The binder in this post covers a helical face of its target. At the centre is a small patch where a cysteine, an alanine and a glycine leave room for a partner's side chains, with a tyrosine beside it. Glutamines and arginines surround the patch, along with a few acidic residues, so a binder has to offer both greasy, flat side chains and well-placed polar ones.

The target is Transposase C of IS166 homeodomain protein, from Enterobacteriaceae; the chain shown may be one domain of it. The binder is a 94-residue minibinder. Everything here, structures and binding effects alike, is computational prediction, with no experimental measurement behind it.

Target sequence: MNNELLDDIELLKAMLRKQQSRLRQYVCQVAGYEQEIERLKAQLDRLRRMLFGQSSEKKRHKLENQIRQAEKRLSELENRLNTARNLLEDASSVTDSPDTSPPSENPIASKPESPG

Starting binder sequence: SPPIVLALADGTRIFLFVDDGEIGAFDPRNDKQYTIDADSFSKLISDLSAENEITLYDEDDNPEKVTARPYAYDPDDNTYSPVTVDDLKKFINQ

Computed backbone of the complex, before any changes:
Amino acid sequence: MNNELLDDIELLKAMLRKQQSRLRQYVCQVAGYEQEIERLKAQLDRLRRMLFGQSSEKKRHKLENQIRQAEKRLSELENRLNTARNLLEDASSVTDSPDTSPPSENPIASKPESPG
Amino acid sequence: SPPIVLALADGTRIFLFVDDGEIGAFDPRNDKQYTIDADSFSKLISDLSAENEITLYDEDDNPEKVTARPYAYDPDDNTYSPVTVDDLKKFINQ
Repeated sequence: MNNELLDDIELLKAMLRKQQSRLRQYVCQVAGYEQEIERLKAQLDRLRRMLFGQSSEKKRHKLENQIRQAEKRLSELENRLNTARNLLEDASSVTDSPDTSPPSENPIASKPESPG
Repeated sequence: SPPIVLALADGTRIFLFVDDGEIGAFDPRNDKQYTIDADSFSKLISDLSAENEITLYDEDDNPEKVTARPYAYDPDDNTYSPVTVDDLKKFINQ
């Protein structure tokens, strides 16, 4: 009988399912980046200890390159984590969003200090 | 419901999520997202203690085969445990 109301209800349900899927996706990204950051920090600690004990200049140079690459990746992961956290926060605050106009001024430039 | 994670042989951990009737997968090591096809998901749930060859589809629908075993992940403790059928039922029904 009132097909317009039923169609509106089904549309709202579909929109809610999509929002829930995006929330799950962002929660998954946050957890994933947090885990990978911890793995990379442990790798950096191992590489730095190996460099301290190494007397061969050739092997020291190789280790220094590996450390530099890992540090660059760590900085990138921390930026991606901050971005994912901001997306999660924005998606979680659907109805009361006006108090965060630039909610993440520097999502990519966020540089948490993370010594290895 | 605990997050479900696929453990690959190279140490990669791929985090699963439900995406509107599909199973999404996120690889934080390589910054890639996938979907898991129905046959691959059926293999995973048919023997939760085994590694199975599954197919992941990237955002361009290109297939990638990996060997994986699922675990339940606790983000508070950063620990992994064997996934149970109840864990999967909760995961699918969220």

In the starting model, binder F15 and F17 sit side by side on strand 2. F15 rests on target A31, G32 and Q35, and F17 on target R24, Q25 and C28. Binder F26, on strand 3, covers target C28, Q29 and Y33. The loop after it brings P28 against target G32, Y33 and E36, and R29 into a salt bridge with target E36. On strand 4, binder D31 pairs with target R73 and R80 and hydrogen-bonds to target Y33.

Each trial is compared with the template, the best design so far. A substitution is carried forward only when it improves the prediction.

## Trial 1: F26L + N30E

Predicted binding is strongly reduced, and the template stays as it was. In the template, F26 lies against target C28, Q29 and Y33, while N30 only grazes target R73. The variant doesn't settle into a reliable pose, so its new contacts can't be read. Leucine lacks the flat aromatic ring of phenylalanine, which may matter beside Y33, but the two substitutions came together and neither can be blamed alone.

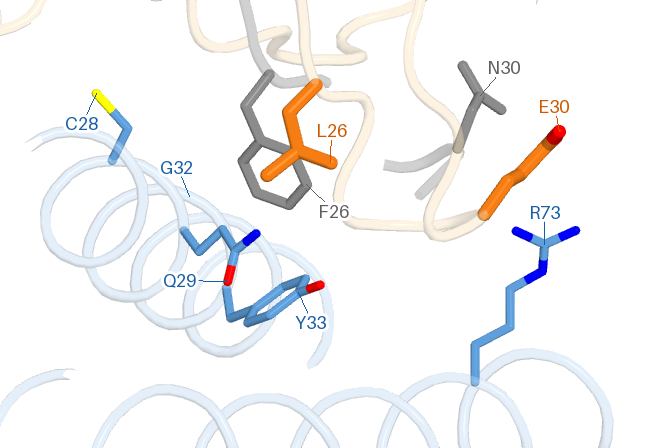
F26L + N30E on the binder, with the old side chains in gray, the new ones in orange and target residues including C28, Q29, Y33 and R73 in blue. Dashes in these pictures mark polar contacts in a single prediction; a bond that most other predictions lack is treated as absent in the text.

## Trial 2: V18Q + R29W

This pair also leaves predicted binding strongly reduced, so neither substitution is kept. V18 has only slight contact with target S21 and R24. R29 does more: it pairs with target E36, though it also sits near the like-charged R39, and its backbone hydrogen-bonds to target R73. Tryptophan carries no charge to pair with E36, a plausible part of the loss. The variant's pose is too uncertain to show more, and V18Q may contribute.

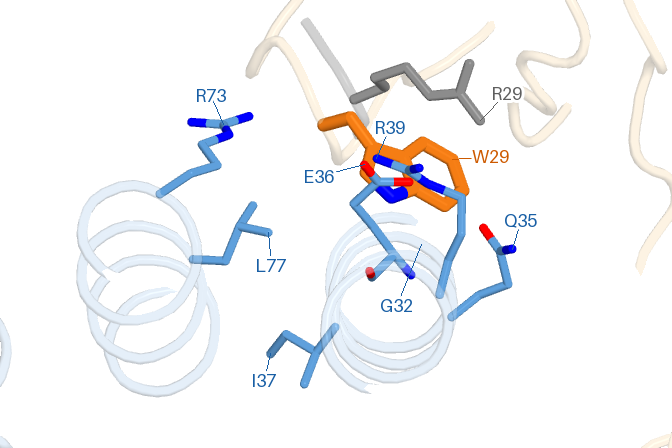
R29W laid onto the earlier design's pose, near target E36, R39 and R73.

## Trial 3: F15W

Predicted binding is strongly reduced, and F15 stays. The contacts don't say why: W15 still covers target A31, G32 and Q35, and binder Y73 even gains a hydrogen bond to target Q35. Tryptophan is larger than phenylalanine, so it may fit less comfortably in this template, but the modelled contacts don't show a clash.

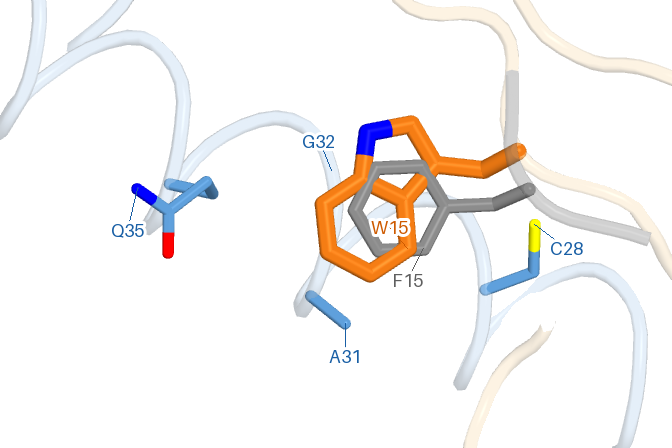
F15W on strand 2 of the binder, facing target C28, A31, G32 and Q35.

## Trial 4: F17V

With valine at position 17, predicted binding is strongly reduced; the template is unchanged. F17 spreads over target R24, Q25 and C28. Valine is much smaller and has no ring, so it probably covers less of that surface. The model gives no dependable pose in which to check this.

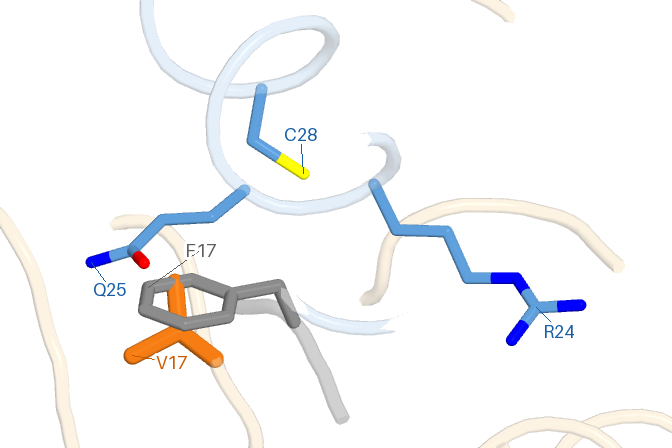
F17V on strand 2 of the binder, beside target R24, Q25 and C28.

## Trial 5: D31W

Predicted binding is strongly reduced, and D31 remains. This aspartate forms salt bridges with target R73 and R80 and a hydrogen bond to target Y33, at the price of sitting near the acidic E76. Tryptophan has no negative charge to offer the two arginines, which likely accounts for much of the loss. Again, no trustworthy pose emerges for the variant.

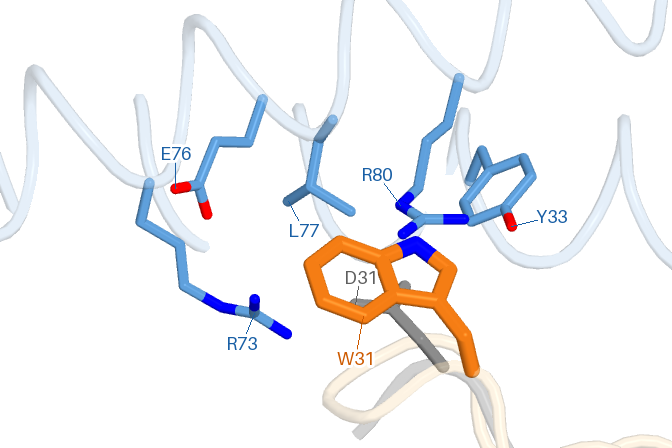
D31W on strand 4 of the binder, near target Y33, R73, E76 and R80.

## Trial 6: F17L

Predicted binding is strongly reduced once more, so F17 is retained. Leucine is bulkier than valine and just as greasy, yet it fares no better in kind against target R24, Q25 and C28. Taken with F17V, this hints that an aromatic ring matters here, beyond simple hydrophobicity. The variant's own placement is uncertain.

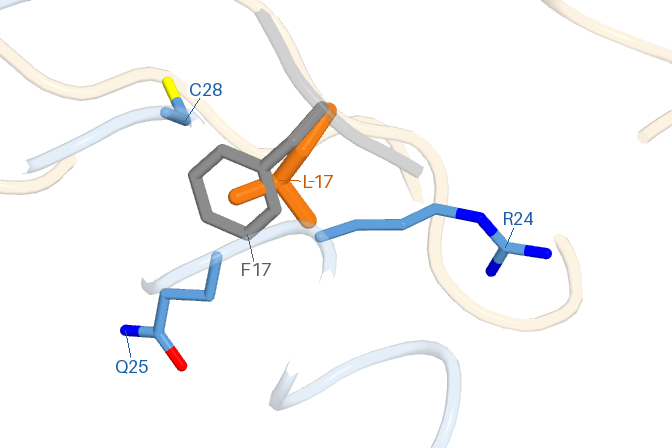
F17L laid onto the earlier design's pose, beside target R24, Q25 and C28.

## Trial 7: G24K

Predicted binding is improved, and K24 joins the template. Position 24 lies on strand 3 and has no steady contact with the target, either as glycine or as lysine. The interface therefore offers no explanation for the gain.

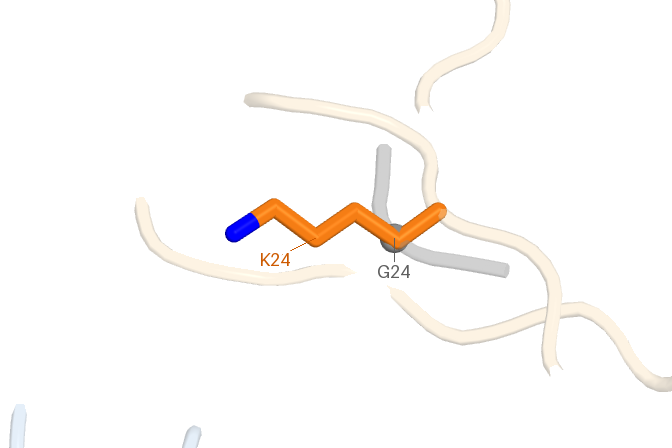
G24K on strand 3 of the binder, with no target residue close enough to be drawn.

## Trial 8: F17W

Predicted binding is improved, and W17 is carried forward alongside K24. W17 keeps the contacts of F17 with target R24, Q25 and C28, and its larger aromatic surface may suit this spot. The neighbourhood shifts too: binder D19 gains a salt bridge with target K18 and contact with target S21, while the backbone hydrogen bond to S21 passes from D20 to V18. F26 gives up its contact with C28.

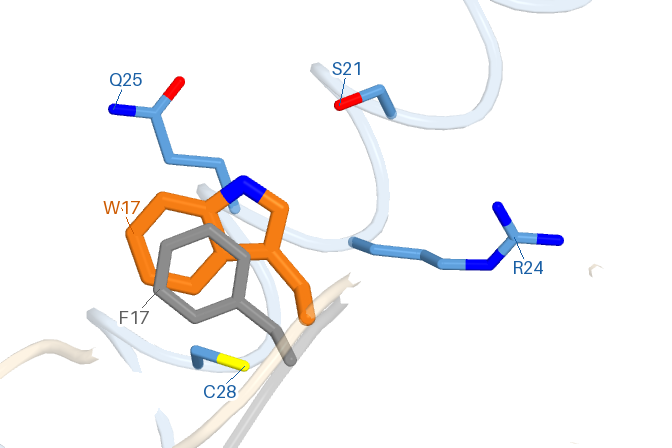
F17W on strand 2 of the binder, with target S21, R24, Q25 and C28.

## Trial 9: F15W

The substitution from trial 3 returns, now beside W17 and K24, and predicted binding is essentially unchanged. F15 is kept. W15 still touches target C28 and A31, but it trades its packing against G32 and Q35 for a hydrogen bond to Q35. That exchange may roughly balance out. The contrast with trial 3 shows that the surrounding template affects how a substitution is predicted to fare.

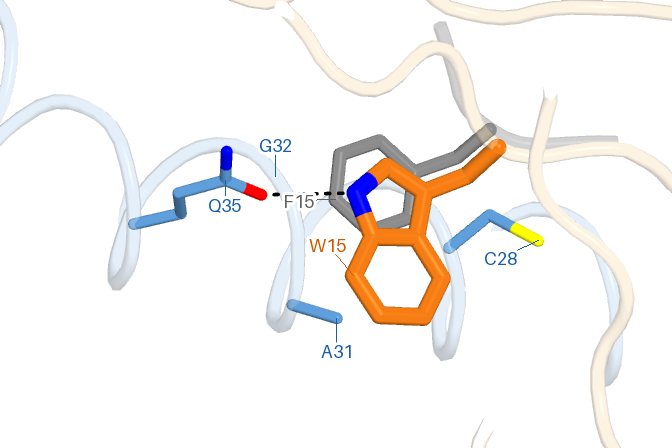
F15W in the updated template, facing target C28, A31, G32 and Q35.

## Trial 10: L16F

Predicted binding is strongly reduced, and L16 stays. This residue lies between F15 and W17 in sequence but has only marginal contact with target C28, and phenylalanine has no more. The target contacts leave the loss unexplained; the added bulk may be hard to accommodate within the binder itself.

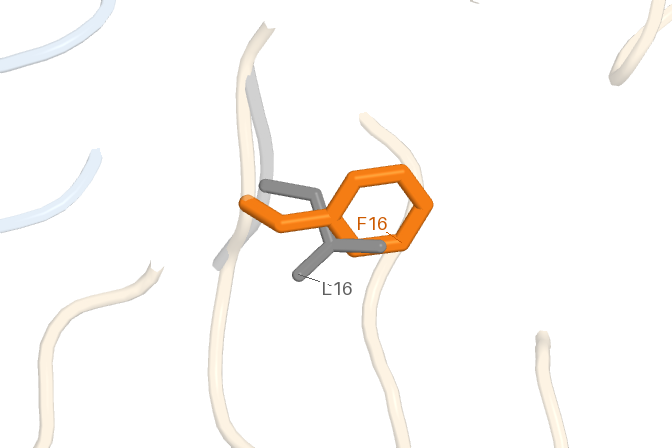
L16F on strand 2, with the old binder laid onto the new pose and no target residue close enough to be drawn.

## Trial 11: V18R + I36V

Predicted binding is improved, and both substitutions enter the template. At position 18, the backbone hydrogen bond moves from target S21 to target R24; the arginine side chain itself shows no steady contact. Position 36, on strand 4, has none before or after. The contacts don't account for the gain, and nothing here separates the two substitutions.

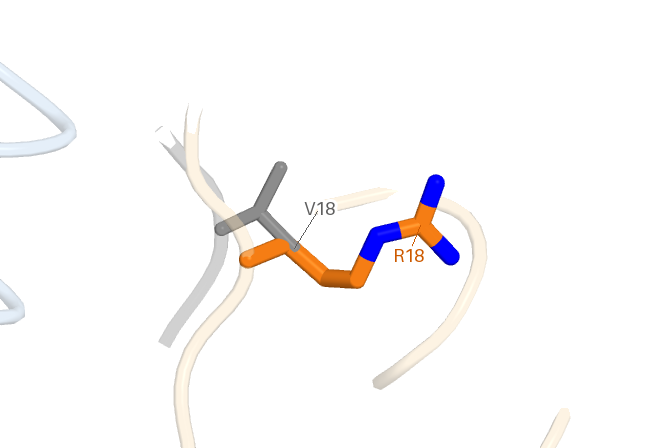
V18R on strand 2 of the binder, from the pair V18R + I36V, with no target residue close enough to be drawn.

## Trial 12: P2K

Predicted binding is reduced, so P2 is kept. This loop position near the start of the binder has no steady contact with the target as proline or as lysine. The loss has no visible cause at the interface. Set beside G24K, it shows that adding a lysine away from the target is not a general route to improvement.

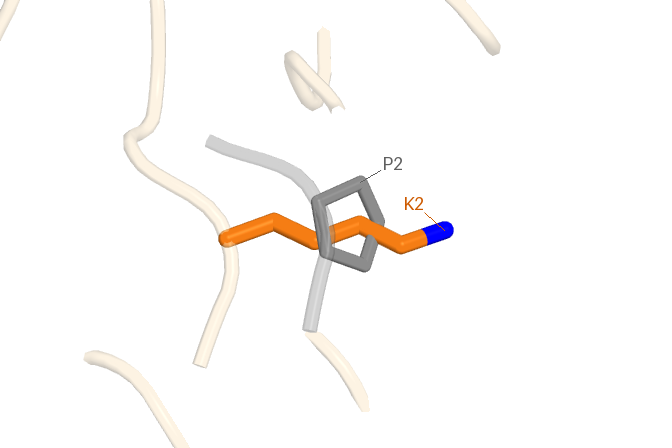
P2K in a binder loop, with no target residue close enough to be drawn.

## Trial 13: P28L

Predicted binding is strongly reduced, and P28 stays. The proline rests against target G32, Y33 and E36, and its backbone hydrogen-bonds to target R73. Leucine is also greasy but more flexible, so it may not hold the loop the same way. No firm pose is available to test that.

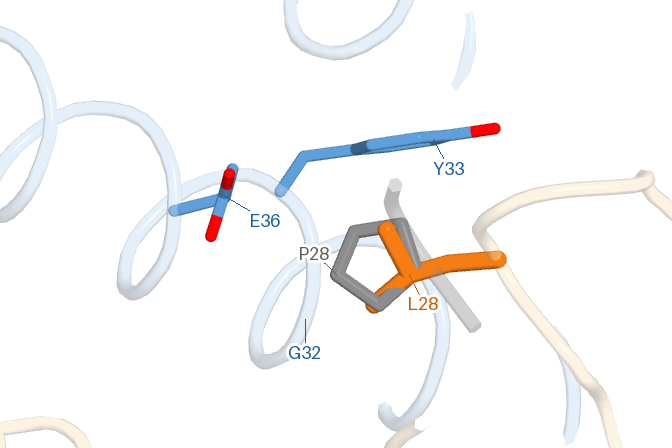
P28L in the loop after strand 3, near target G32, Y33 and E36.

## Trial 14: F26Y

Predicted binding is strongly reduced, and F26 is retained. Y26 still lies against target Q29 and Y33, but the neighbours suffer: P28 loses its packing on Y33 and E36, and D31 loses its salt bridge with target R73. Tyrosine adds a polar hydroxyl to the ring, which may be what this tight area tolerates poorly.

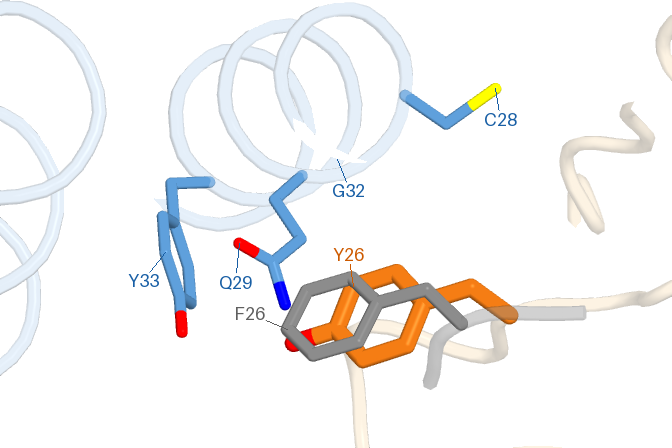
F26Y on strand 3 of the binder, with target C28, Q29, G32 and Y33.

## Trial 15: Y73H

Predicted binding is reduced, and the template keeps binder Y73. This tyrosine, on strand 6, hydrogen-bonds to target Q35. Histidine makes no steady contact, and Q35 also loses its hydrogen bond from binder Y80 and its packing with F15. Losing that shared hold on Q35 probably contributes to the weaker prediction.

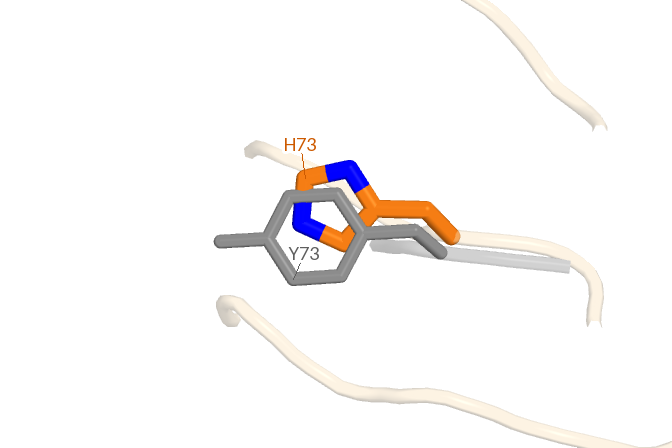
Y73H on strand 6, with the old binder laid onto the new pose and no target residue close enough to be drawn.

## Trial 16: P28F

Predicted binding is strongly reduced, so P28 remains. F28 keeps the backbone hydrogen bond to target R73 and packs on target Q29, G32 and Y33. Meanwhile F26 loses its packing on Q29 and Y33, and D31 loses its hydrogen bond to Y33. The larger ring appears to displace F26 from the surface they now compete for.

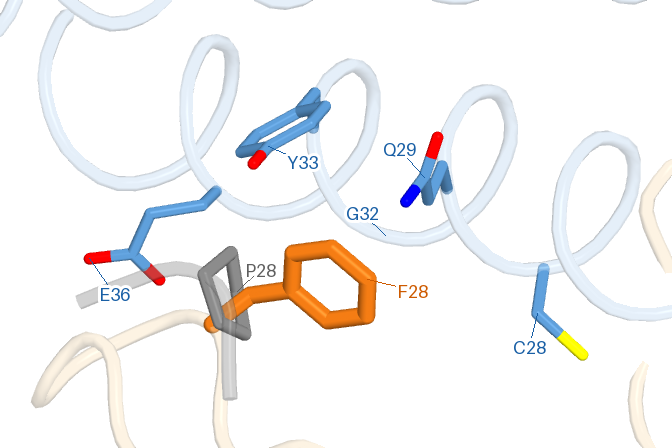
P28F in the loop after strand 3, near target C28, Q29, G32, Y33 and E36.

## Trial 17: D10E + L16V

Predicted binding is reduced, and neither substitution is kept. D10, in a loop, makes a backbone hydrogen bond to target R39 that disappears with glutamate. Valine at position 16 touches C28 as faintly as leucine does. The lost hydrogen bond is a likely contributor, but the pair can't be untangled.

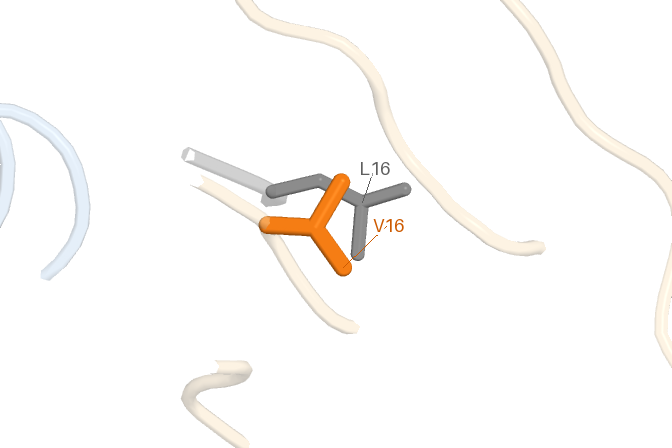
L16V on strand 2 of the binder, from the pair D10E + L16V, with no target residue close enough to be drawn.

## Trial 18: F26Y + R29N

Predicted binding is strongly reduced, and the template stands. Y26 again holds target Q29 and Y33. N29 gains a hydrogen bond to target R39 but loses the backbone one to R73. P28 loses its backbone hydrogen bond to R73 and its packing on E36, and D31 its salt bridge with R73. Because F26Y alone already causes a large loss, the share due to R29N stays unknown.

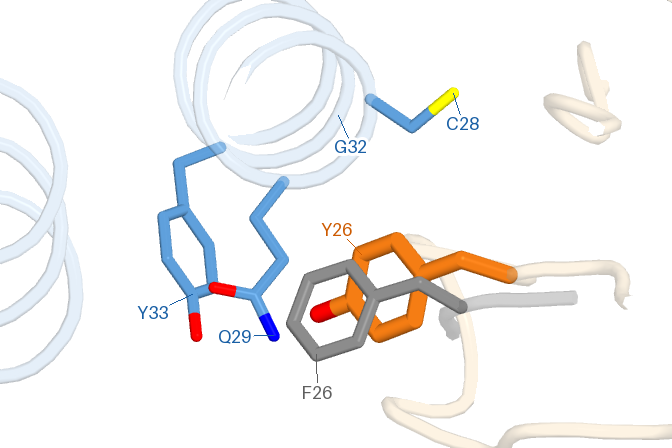
F26Y on strand 3 of the binder, from the pair F26Y + R29N, with target C28, Q29, G32 and Y33.

## The best design

The overall best is the template set in trial 11, which carries F17W, V18R, G24K and I36V. Its predicted binding is far better than that of the starting design.

Final binder sequence: SPPIVLALADGTRIFLWRDDGEIKAFDPRNDKQYTVDADSFSKLISDLSAENEITLYDEDDNPEKVTARPYAYDPDDNTYSPVTVDDLKKFINQ

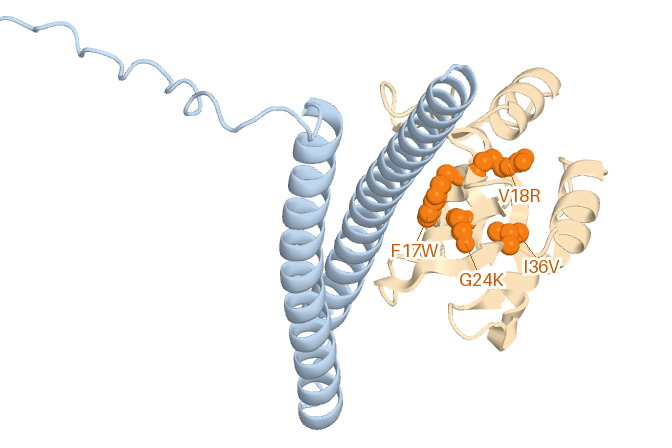
The whole final complex, with the target in pale blue, the binder in pale orange and the side chains that differ from the start as orange spheres.

## What this target wants from a binder

The predictions favor a broad aromatic at position 17, over target R24, Q25 and C28: tryptophan does better than phenylalanine, while valine and leucine fall well short. Position 15 favors an aromatic over C28 and A31, with phenylalanine the safer choice, since tryptophan matches it only in the later template.

At position 26, phenylalanine is favored against Q29 and Y33, and tyrosine is best avoided; leucine was tried only in a pair. Proline suits position 28, where both leucine and phenylalanine do badly. An acid at position 31 answers target R73 and R80, and an uncharged tryptophan there is costly. Tyrosine at position 73 helps hold Q35.

The gains at positions 18, 24 and 36 are worth keeping, but the contacts don't explain them, and 18 and 36 were improved only as a pair. They are weaker guides for a new design than the aromatic, proline and acidic positions that touch the target directly.